The target was the ABM domain-containing protein from the yeast genus Cutaneotrichosporon, and the binder was an antibody Fv with a heavy chain (HC) and a light chain (LC), each numbered sequentially.

Target sequence: MSFYVIASMRAVSAQAADELAVLFTACREHAEKHEPGTLQYQPVRDMQDPLKFKVFEQYAGPEAVAAHTKTDVYRALGRAGKTLFEGGSKGITIERFQAVDAKGKL

Starting design: VH: EVQLQQSGPELEKPGASVKISCKASGYDFTLSMMNWVKQSNGKSLEWIGNIYVDDDEISYNQKFKGRATLTVDKSSSTAYMQLKSLTSEDSAVYYCARGKLYRPGLDYWGQGTTLTVSS VL: DIQMTQSPASLSASVGETVTITCRASKNVYKFLAWYQQKQGKSPQLLVYNAFLLAEGVPSRFSGSGSGTQFSLKINSLQPEDFGSYYCQHGRDGKRTFGGGTKLEIK

All structures and binding effects described here were computed estimates, and only experiments could confirm them.

## Mutant 1: HC Y52L, LC K31R, LC F32Y

The mutant combining Y52L in CDR-H2 with K31R and F32Y in CDR-L1 was predicted to bind far worse than the starting design, which remained the current lead. In that lead, HC Tyr52 lay against target Arg79, LC Lys31 against Val22, and LC Phe32 against Val22, Leu23 and Ala26. The mutant could not be placed reliably, so its new contacts are unknown. The added hydroxyl of Tyr32 may have suited this apolar patch poorly, but the three replacements were not separated.

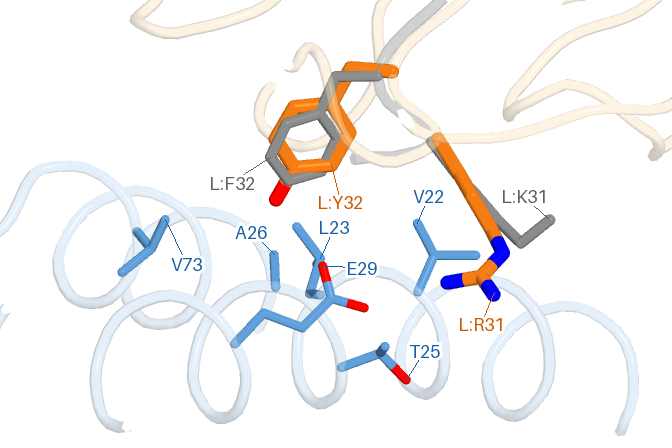
LC F32Y and K31R near target Val22, Leu23 and Ala26 (old side chains gray, new orange, target blue). These views use one predicted model apiece and draw its polar contacts as dashes; the text counts only contacts that most of the models share.

## Mutant 2: HC L101Y, LC G94D

Together, L101Y in CDR-H3 and G94D in CDR-L3 were predicted to be advantageous, and both were carried into the current lead. HC Tyr101 kept the contact with target Arg79 that Leu101 had made. LC Asp94 had no steady target contact, and neither had Gly94. The neighboring LC Arg92, however, gained a salt bridge with target Asp72. That new charge pair may have contributed, though the model does not show which replacement produced it.

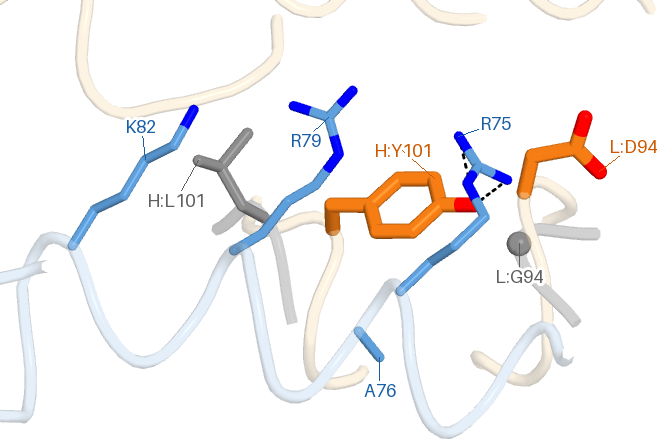
HC L101Y and LC G94D, with target Arg75, Ala76, Arg79 and Lys82.

## Mutant 3: HC Y101E, LC K31F, LC Y49N

Replacing HC Tyr101 with Glu, LC Lys31 with Phe and the framework residue LC Tyr49 with Asn was predicted to be severely damaging, and the current lead stood. Tyr49 had hydrogen-bonded to target Gln15 and Glu19 and lain against Glu19, while HC Tyr101 touched Arg79 and LC Lys31 touched Val22. No trustworthy placement was obtained for the mutant. Glu101 is opposite in charge to Arg79, so simple repulsion there is not an obvious cause. The loss of Tyr49's aromatic ring is a more likely one, though unproven.

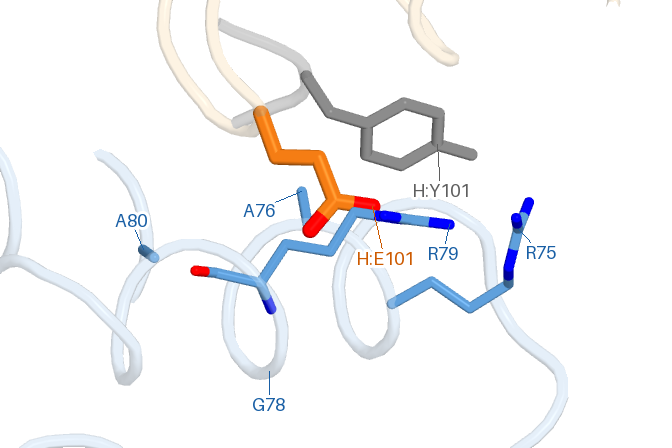
HC Y101E laid onto the earlier design's pose, near target Arg75, Arg79 and Ala80.

## Mutant 4: HC Y102F, LC K31L, LC L53F

With Y102F in CDR-H3, K31L in CDR-L1 and L53F in CDR-L2, the mutant was expected to bind far worse, so none of the three was kept. HC Tyr102 had rested against target Ala76, Ala80 and Leu84, LC Lys31 against Val22, and LC Leu53 against Asp18. The mutant's pose was too uncertain to read. Phe102 would keep the aromatic ring but lose the hydroxyl, which may matter in a site that also contains Glu19.

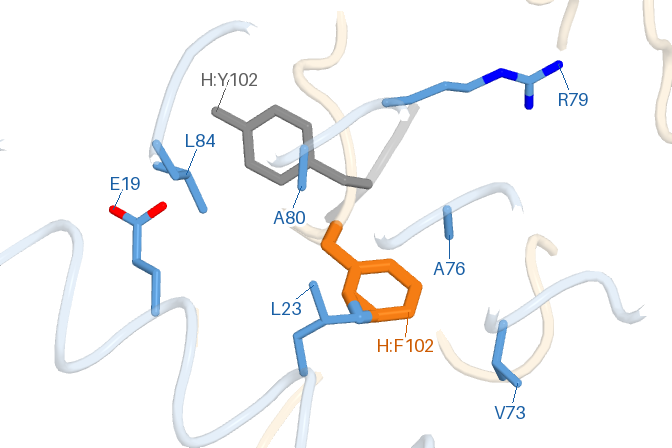
HC Y102F, with target Glu19, Leu23, Ala76, Ala80 and Leu84.

## Mutant 5: HC I58T, LC L53M, LC R96Y

The combination of I58T in CDR-H2, L53M in CDR-L2 and R96Y in CDR-L3 was predicted to bind better, and all three replacements entered the current lead. Neither the old nor the new residues at HC 58 and LC 96 held a steady target contact. LC Met53 kept Leu53's contact with target Asp18 and added one with Glu19, perhaps because its side chain is longer. The salt bridge between LC Arg92 and target Asp72 disappeared from the model, so the gain did not depend on it.

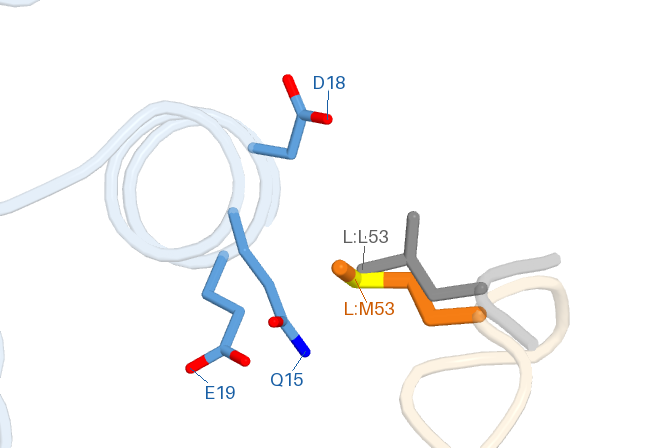
LC L53M beside target Gln15, Asp18 and Glu19.

## Mutant 6: HC D54T, LC Y49D

Exchanging HC Asp54 for Thr in CDR-H2 and LC Tyr49 for Asp was expected to hurt badly, and the current lead was retained. Asp54 had formed a salt bridge with target Lys82, which uncharged Thr cannot do. Tyr49 had hydrogen-bonded to target Gln15 and Glu19. The mutant had no dependable pose, but an acidic Asp49 near acidic Glu19 would probably be repelled.

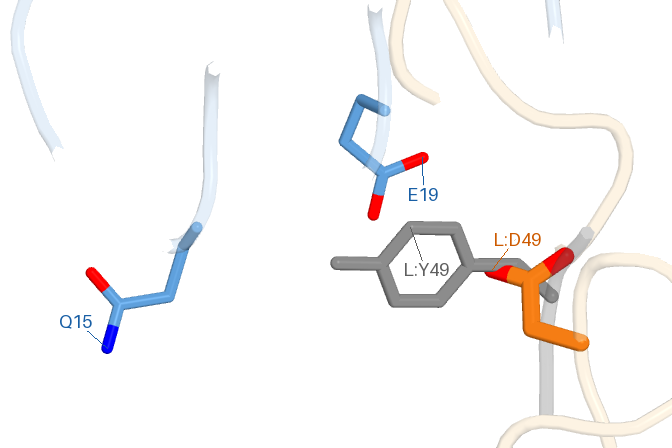
LC Y49D near target Gln15 and Glu19.

## Mutant 7: HC K100L, LC D93H

The pair K100L in CDR-H3 and D93H in CDR-L3 was predicted to bind worse, though not drastically, and was set aside. HC Lys100 had formed a salt bridge with target Glu19, whereas Leu100 held no steady contact. LC His93 preserved the backbone hydrogen bond to target Asp72, added another hydrogen bond there and removed a like-charge approach. LC Arg92 regained its salt bridge with Asp72, but LC Lys31 lost Val22. The lost charge pair at Glu19 may have outweighed these gains.

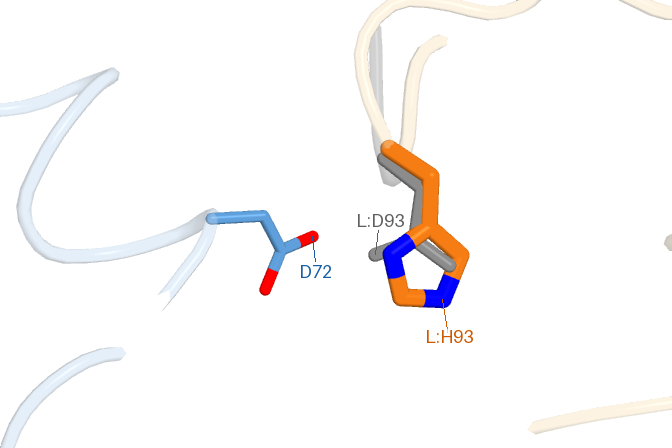
LC D93H beside target Asp72.

## Mutant 8: HC Y52R, HC Y102R, HC R103K, LC Y30W

These four replacements, at HC 52, 102 and 103 and LC 30, were together predicted to be severely damaging, leaving the current lead unchanged. Tyr52 had touched target Arg79. Tyr102 had hydrogen-bonded to Glu19 and lain against Leu23, Ala80 and Leu84. Arg103's side chain had bonded to the backbone of Asp72 and formed a salt bridge with that residue, while LC Tyr30 had met Ala26, Glu29 and Val73. The new arrangement could not be resolved. Arg52 would have brought positive charge towards Arg79, a plausible but unisolated source of harm.

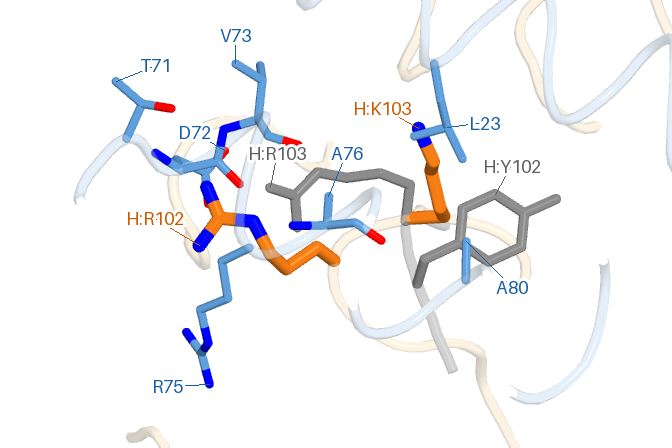
HC Y102R and R103K laid onto the earlier design's pose, near target Leu23, Asp72 and Ala80.

## Mutant 9: HC Y52F, HC D54S, HC D55R

Changing three CDR-H2 residues at once, Y52F, D54S and D55R, was predicted to make binding far worse, and the current lead held. Phe52 lost Tyr52's contact with target Arg79, and Ser54 lost Asp54's salt bridge with Lys82. Asp55 had paired with Arg79, whereas Arg55 sat near the like-charged Lys82. HC Glu57 also lost its salt bridges with Arg75 and Arg79. New salt bridges from LC Arg92 to Asp72 and from LC Asp94 to Arg79 did not compensate. Reversing the charge beside a basic patch probably contributed.

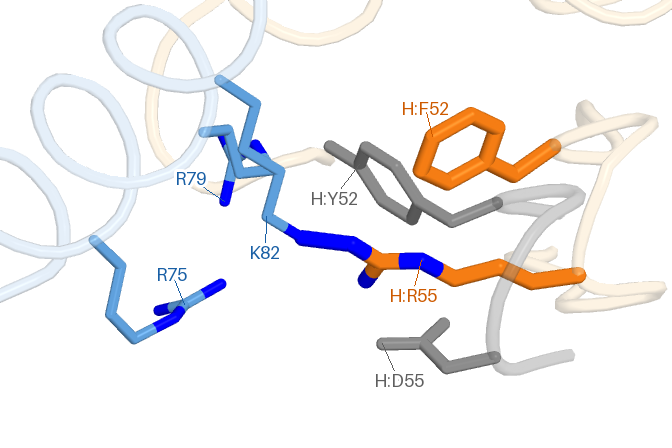
HC Y52F and D55R facing target Arg75, Arg79 and Lys82.

## Mutant 10: HC K100V, HC Y102N, LC Y30F, LC F52P

The mutant carrying K100V and Y102N in CDR-H3, Y30F in CDR-L1 and F52P in CDR-L2 was expected to bind far worse and was not adopted. The lead had used HC Lys100 for a salt bridge with target Glu19, HC Tyr102 for Glu19, Leu23, Ala80 and Leu84, LC Tyr30 for Ala26, Glu29 and Val73, and LC Phe52 for Val22. The mutant's contacts could not be assigned. Asn102 lacks the aromatic ring of Tyr102, which may explain part of the loss.

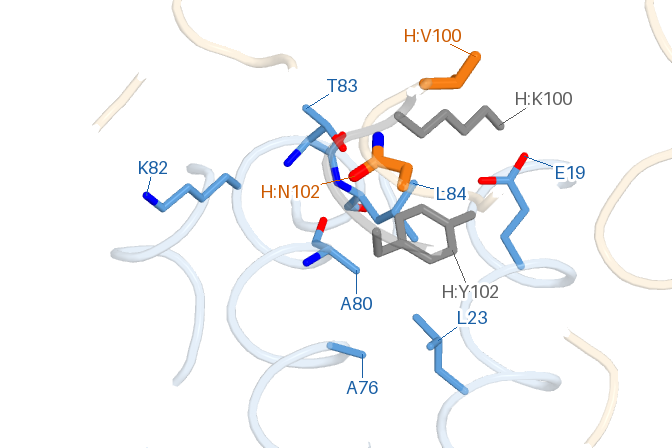
HC Y102N and K100V laid onto the earlier design's pose, with target Glu19, Leu23, Ala80 and Leu84.

## Mutant 11: HC L31F, LC D93Y

L31F in CDR-H1 combined with D93Y in CDR-L3 was predicted to bind worse, and the current lead persisted. HC Phe31 kept Leu31's contact with target Thr83 and added Lys82. LC Tyr93 retained the backbone hydrogen bond to Asp72 without the former like charge. LC Tyr30 gained His30 and LC Arg92 a salt bridge with Asp72, while LC Lys31 lost Val22. These contacts do not explain the outcome.

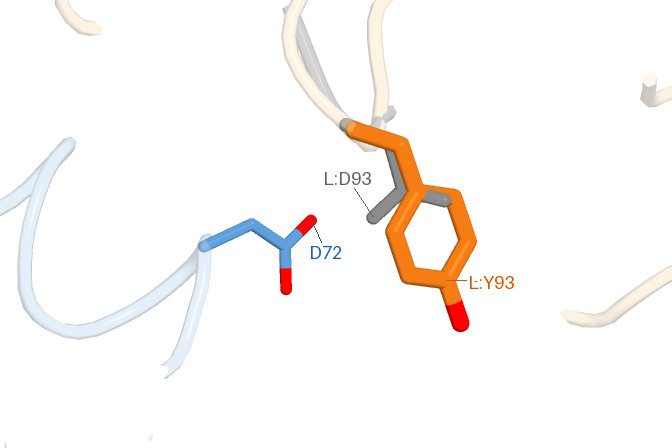
LC D93Y beside target Asp72.

## Mutant 12: HC Y101L, LC M53L, LC D94G, LC Y96R

Y101L in CDR-H3, with M53L, D94G and Y96R in the light chain, was predicted to be severely damaging, and the current lead kept its own residues. HC Leu101 still touched target Arg79 but lost Tyr101's packing and hydrogen bond with Lys82. LC Leu53 only grazed Asp18 and Glu19, and LC Gly94 gave up Asp94's salt bridge with Arg75. Residue 96 made no steady contact either way, and LC Asp93 lost its backbone bond to Asp72. The loss of polar and charged contacts offers a reasonable, shared explanation.

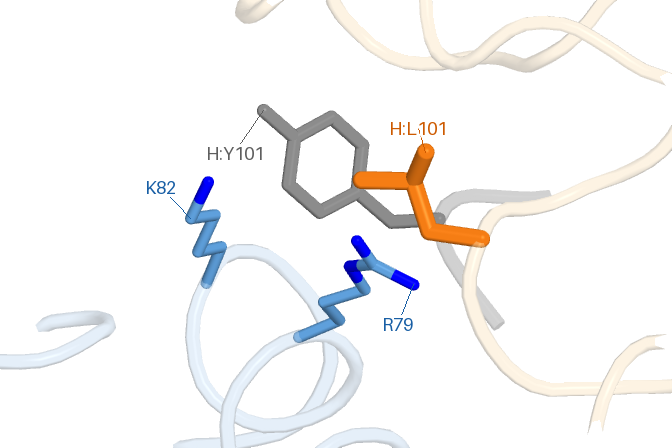
HC Y101L near target Arg79 and Lys82.

## Mutant 13: HC Y52L, HC D54A, HC E57R, LC D94F

With Y52L, D54A and E57R in CDR-H2 and D94F in CDR-L3, the mutant was expected to bind far worse, so the current lead did not change. Leu52 still touched target Arg79, but Ala54 lost the salt bridge with Lys82. Glu57 had paired with Arg75 and Arg79, and Arg57 instead faced them with like charge. LC Phe94 exchanged a salt bridge with Arg75 for contact with Ala76. HC Asp55's salt bridge with Arg79 and LC Asp93's backbone bond to Asp72 also vanished. Repulsion at Arg57 was a probable contributor.

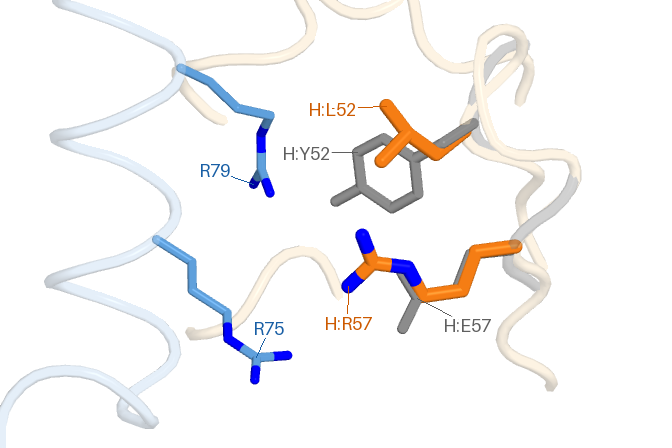
HC Y52L and E57R, the old binder laid onto the new pose, near target Arg75 and Arg79.

## Mutant 14: HC M33S, HC D55E, HC Y101N, LC D93G

The set of M33S in CDR-H1, D55E in CDR-H2, Y101N in CDR-H3 and D93G in CDR-L3 was predicted to bind better, and all four became part of the current lead. HC residue 33 had no steady contact before or after. Glu55 paired with target Lys82 rather than Arg79, and Asn101 kept Arg79 but lost Lys82. LC Gly93 retained the backbone bond to Asp72 without Asp93's like charge. LC Arg92 now paired with Asp72 and LC Asp94 with Arg79, while HC Glu57 lost Arg75 and LC Tyr49 its bond to Glu19. Relief of repulsion at Asp72 may have helped, but D93H and D93Y had offered the same relief in weaker mutants, so it cannot be the whole account.

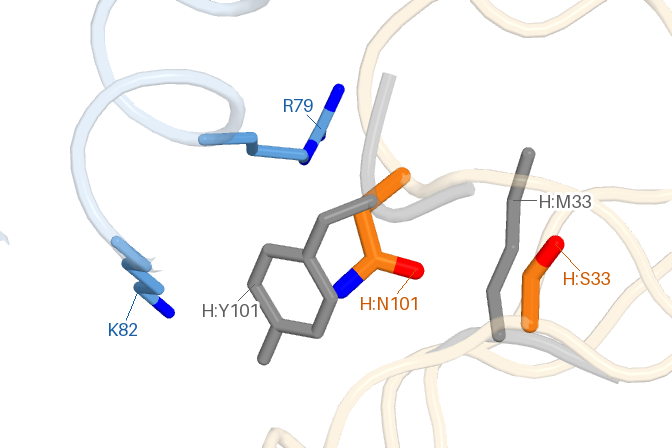
HC M33S and Y101N, with target Arg79 and Lys82.

## Mutant 15: HC Y102S, LC Y30K

Y102S in CDR-H3 and Y30K in CDR-L1 were together predicted to be severely damaging, and neither was retained. HC Ser102 still hydrogen-bonded to target Glu19 and touched Ala80 and Leu84, but lost Arg79. LC Lys30 kept only Ala26 of Tyr30's contacts with Ala26, Glu29, His30 and Val73. The salt bridges from LC Arg92 to Asp72 and LC Asp94 to Arg79 also disappeared, as did LC Gly93's backbone bond. The loss of two aromatic rings probably weakened the packing.

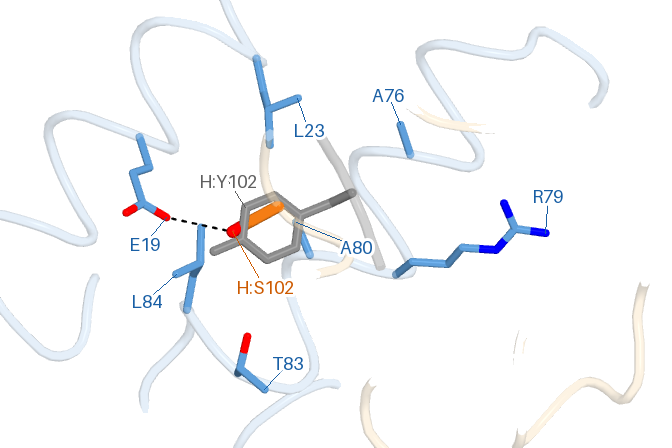
HC Y102S, with target Glu19, Arg79, Ala80 and Leu84.

## Mutant 16: HC E55D, LC G93A

E55D in CDR-H2 with G93A in CDR-L3 was predicted to be tolerated, with binding about the same, and the current lead was left as it was. HC Asp55 paired with target Arg79 where Glu55 had paired with Lys82, and HC Glu57 regained Arg75. LC Ala93 kept the backbone hydrogen bond to Asp72. Both versions preserved the acidic charge at HC 55 and a small residue at LC 93, which may be why little changed.

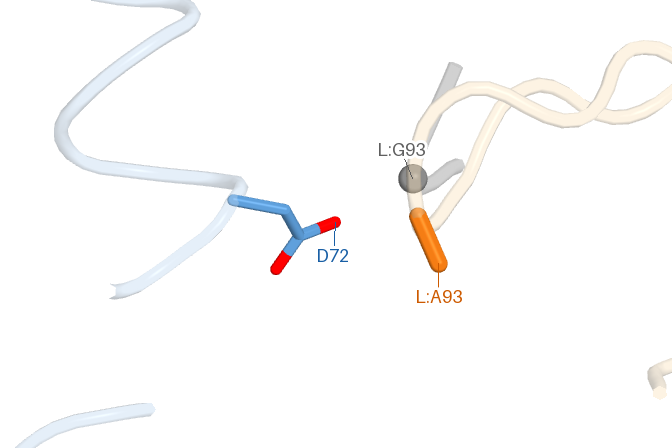
LC G93A beside target Asp72.

## Mutant 17: HC N101Y, LC N50T, LC D94S

Returning HC Asn101 to Tyr, with N50T in CDR-L2 and D94S in CDR-L3, was predicted to bind worse, and the current lead survived. HC Tyr101 touched target Lys82 as well as Arg79, and LC Thr50 kept Val22. HC Tyr52, Glu55 and Glu57 also gained polar or charged contacts with the basic patch. LC Ser94, however, only skimmed Arg79, with which Asp94 had formed a salt bridge, and LC Gly93 lost its backbone bond to Asp72. Losing the charge at LC 94 may have mattered most.

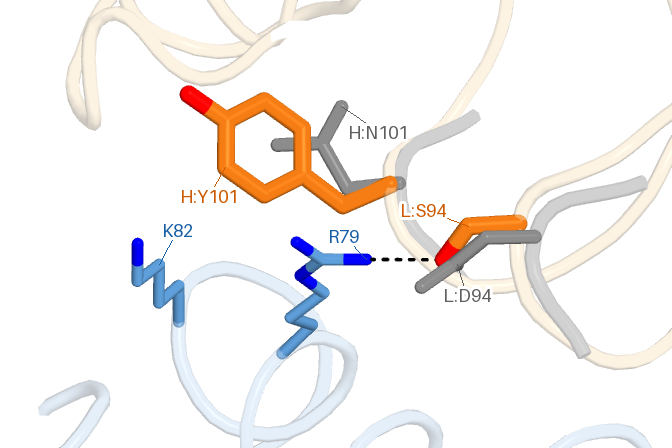
HC N101Y and LC D94S near target Arg79 and Lys82.

## Mutant 18: HC N101T, HC Y102K, LC Y30I

The mutant with N101T and Y102K in CDR-H3 and Y30I in CDR-L1 was expected to bind far worse, and the current lead was kept. HC Asn101 had touched target Arg79. HC Tyr102 had bonded to Glu19 and lain against Arg79, Ala80 and Leu84, and LC Tyr30 had covered Ala26, Glu29, His30 and Val73. No believable pose emerged. Lys102 and Ile30 both lack an aromatic ring, a likely but unseparated weakness.

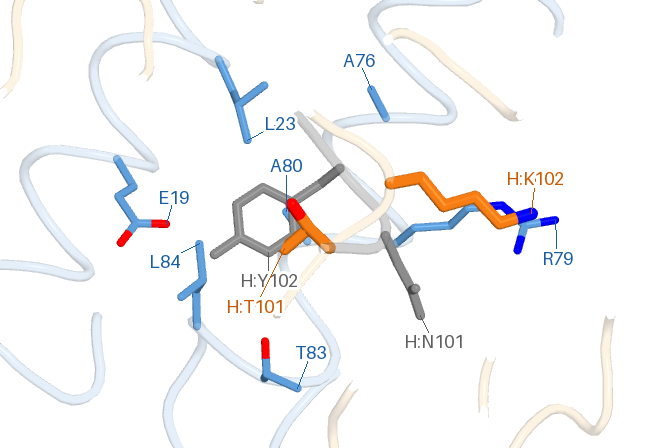
HC N101T and Y102K, with target Glu19, Arg79, Ala80 and Leu84.

## What this target wants from a binder

The best design overall was mutant 14, predicted to bind far better than the starting design.

Final design: VH: EVQLQQSGPELEKPGASVKISCKASGYDFTLSSMNWVKQSNGKSLEWIGNIYVDEDETSYNQKFKGRATLTVDKSSSTAYMQLKSLTSEDSAVYYCARGKNYRPGLDYWGQGTTLTVSS VL: DIQMTQSPASLSASVGETVTITCRASKNVYKFLAWYQQKQGKSPQLLVYNAFMLAEGVPSRFSGSGSGTQFSLKINSLQPEDFGSYYCQHGRGDKYTFGGGTKLEIK

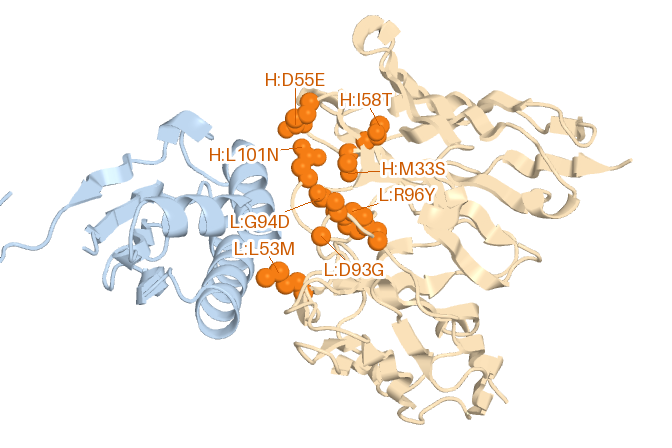
The whole final complex, target pale blue and binder pale orange, with side chains changed from the start as orange spheres.

The predictions favored aromatic side chains against the target's apolar surface. HC Tyr102 served Glu19, Ala80 and Leu84, and every mutant that replaced it, with Phe, Arg, Asn, Ser or Lys, was predicted to be far worse. The same held for replacements of LC Tyr30, LC Phe32, LC Tyr49 and HC Tyr52, though always alongside other changes.

Charge had to complement the target. Near basic Arg75, Arg79 and Lys82, the predictions favored acids at HC 54, 55 and 57 and at LC 94; Asp and Glu seemed interchangeable at HC 55. Near acidic Glu19 and Asp72, they favored HC Arg103 and LC Arg92, although LC 92 was never varied. Arg at HC 52, 55 or 57 and Asp at LC 49 are best avoided, with the caution that none was tested alone.

Other positions asked for less. LC 93 worked through its backbone, and small Gly or Ala sufficed. LC Met53 suited Asp18 and Glu19. At HC 101, Tyr and then Asn each appeared in an improved design, whereas Glu, Leu and Thr appeared only in poor ones, so the preference there remains unsettled.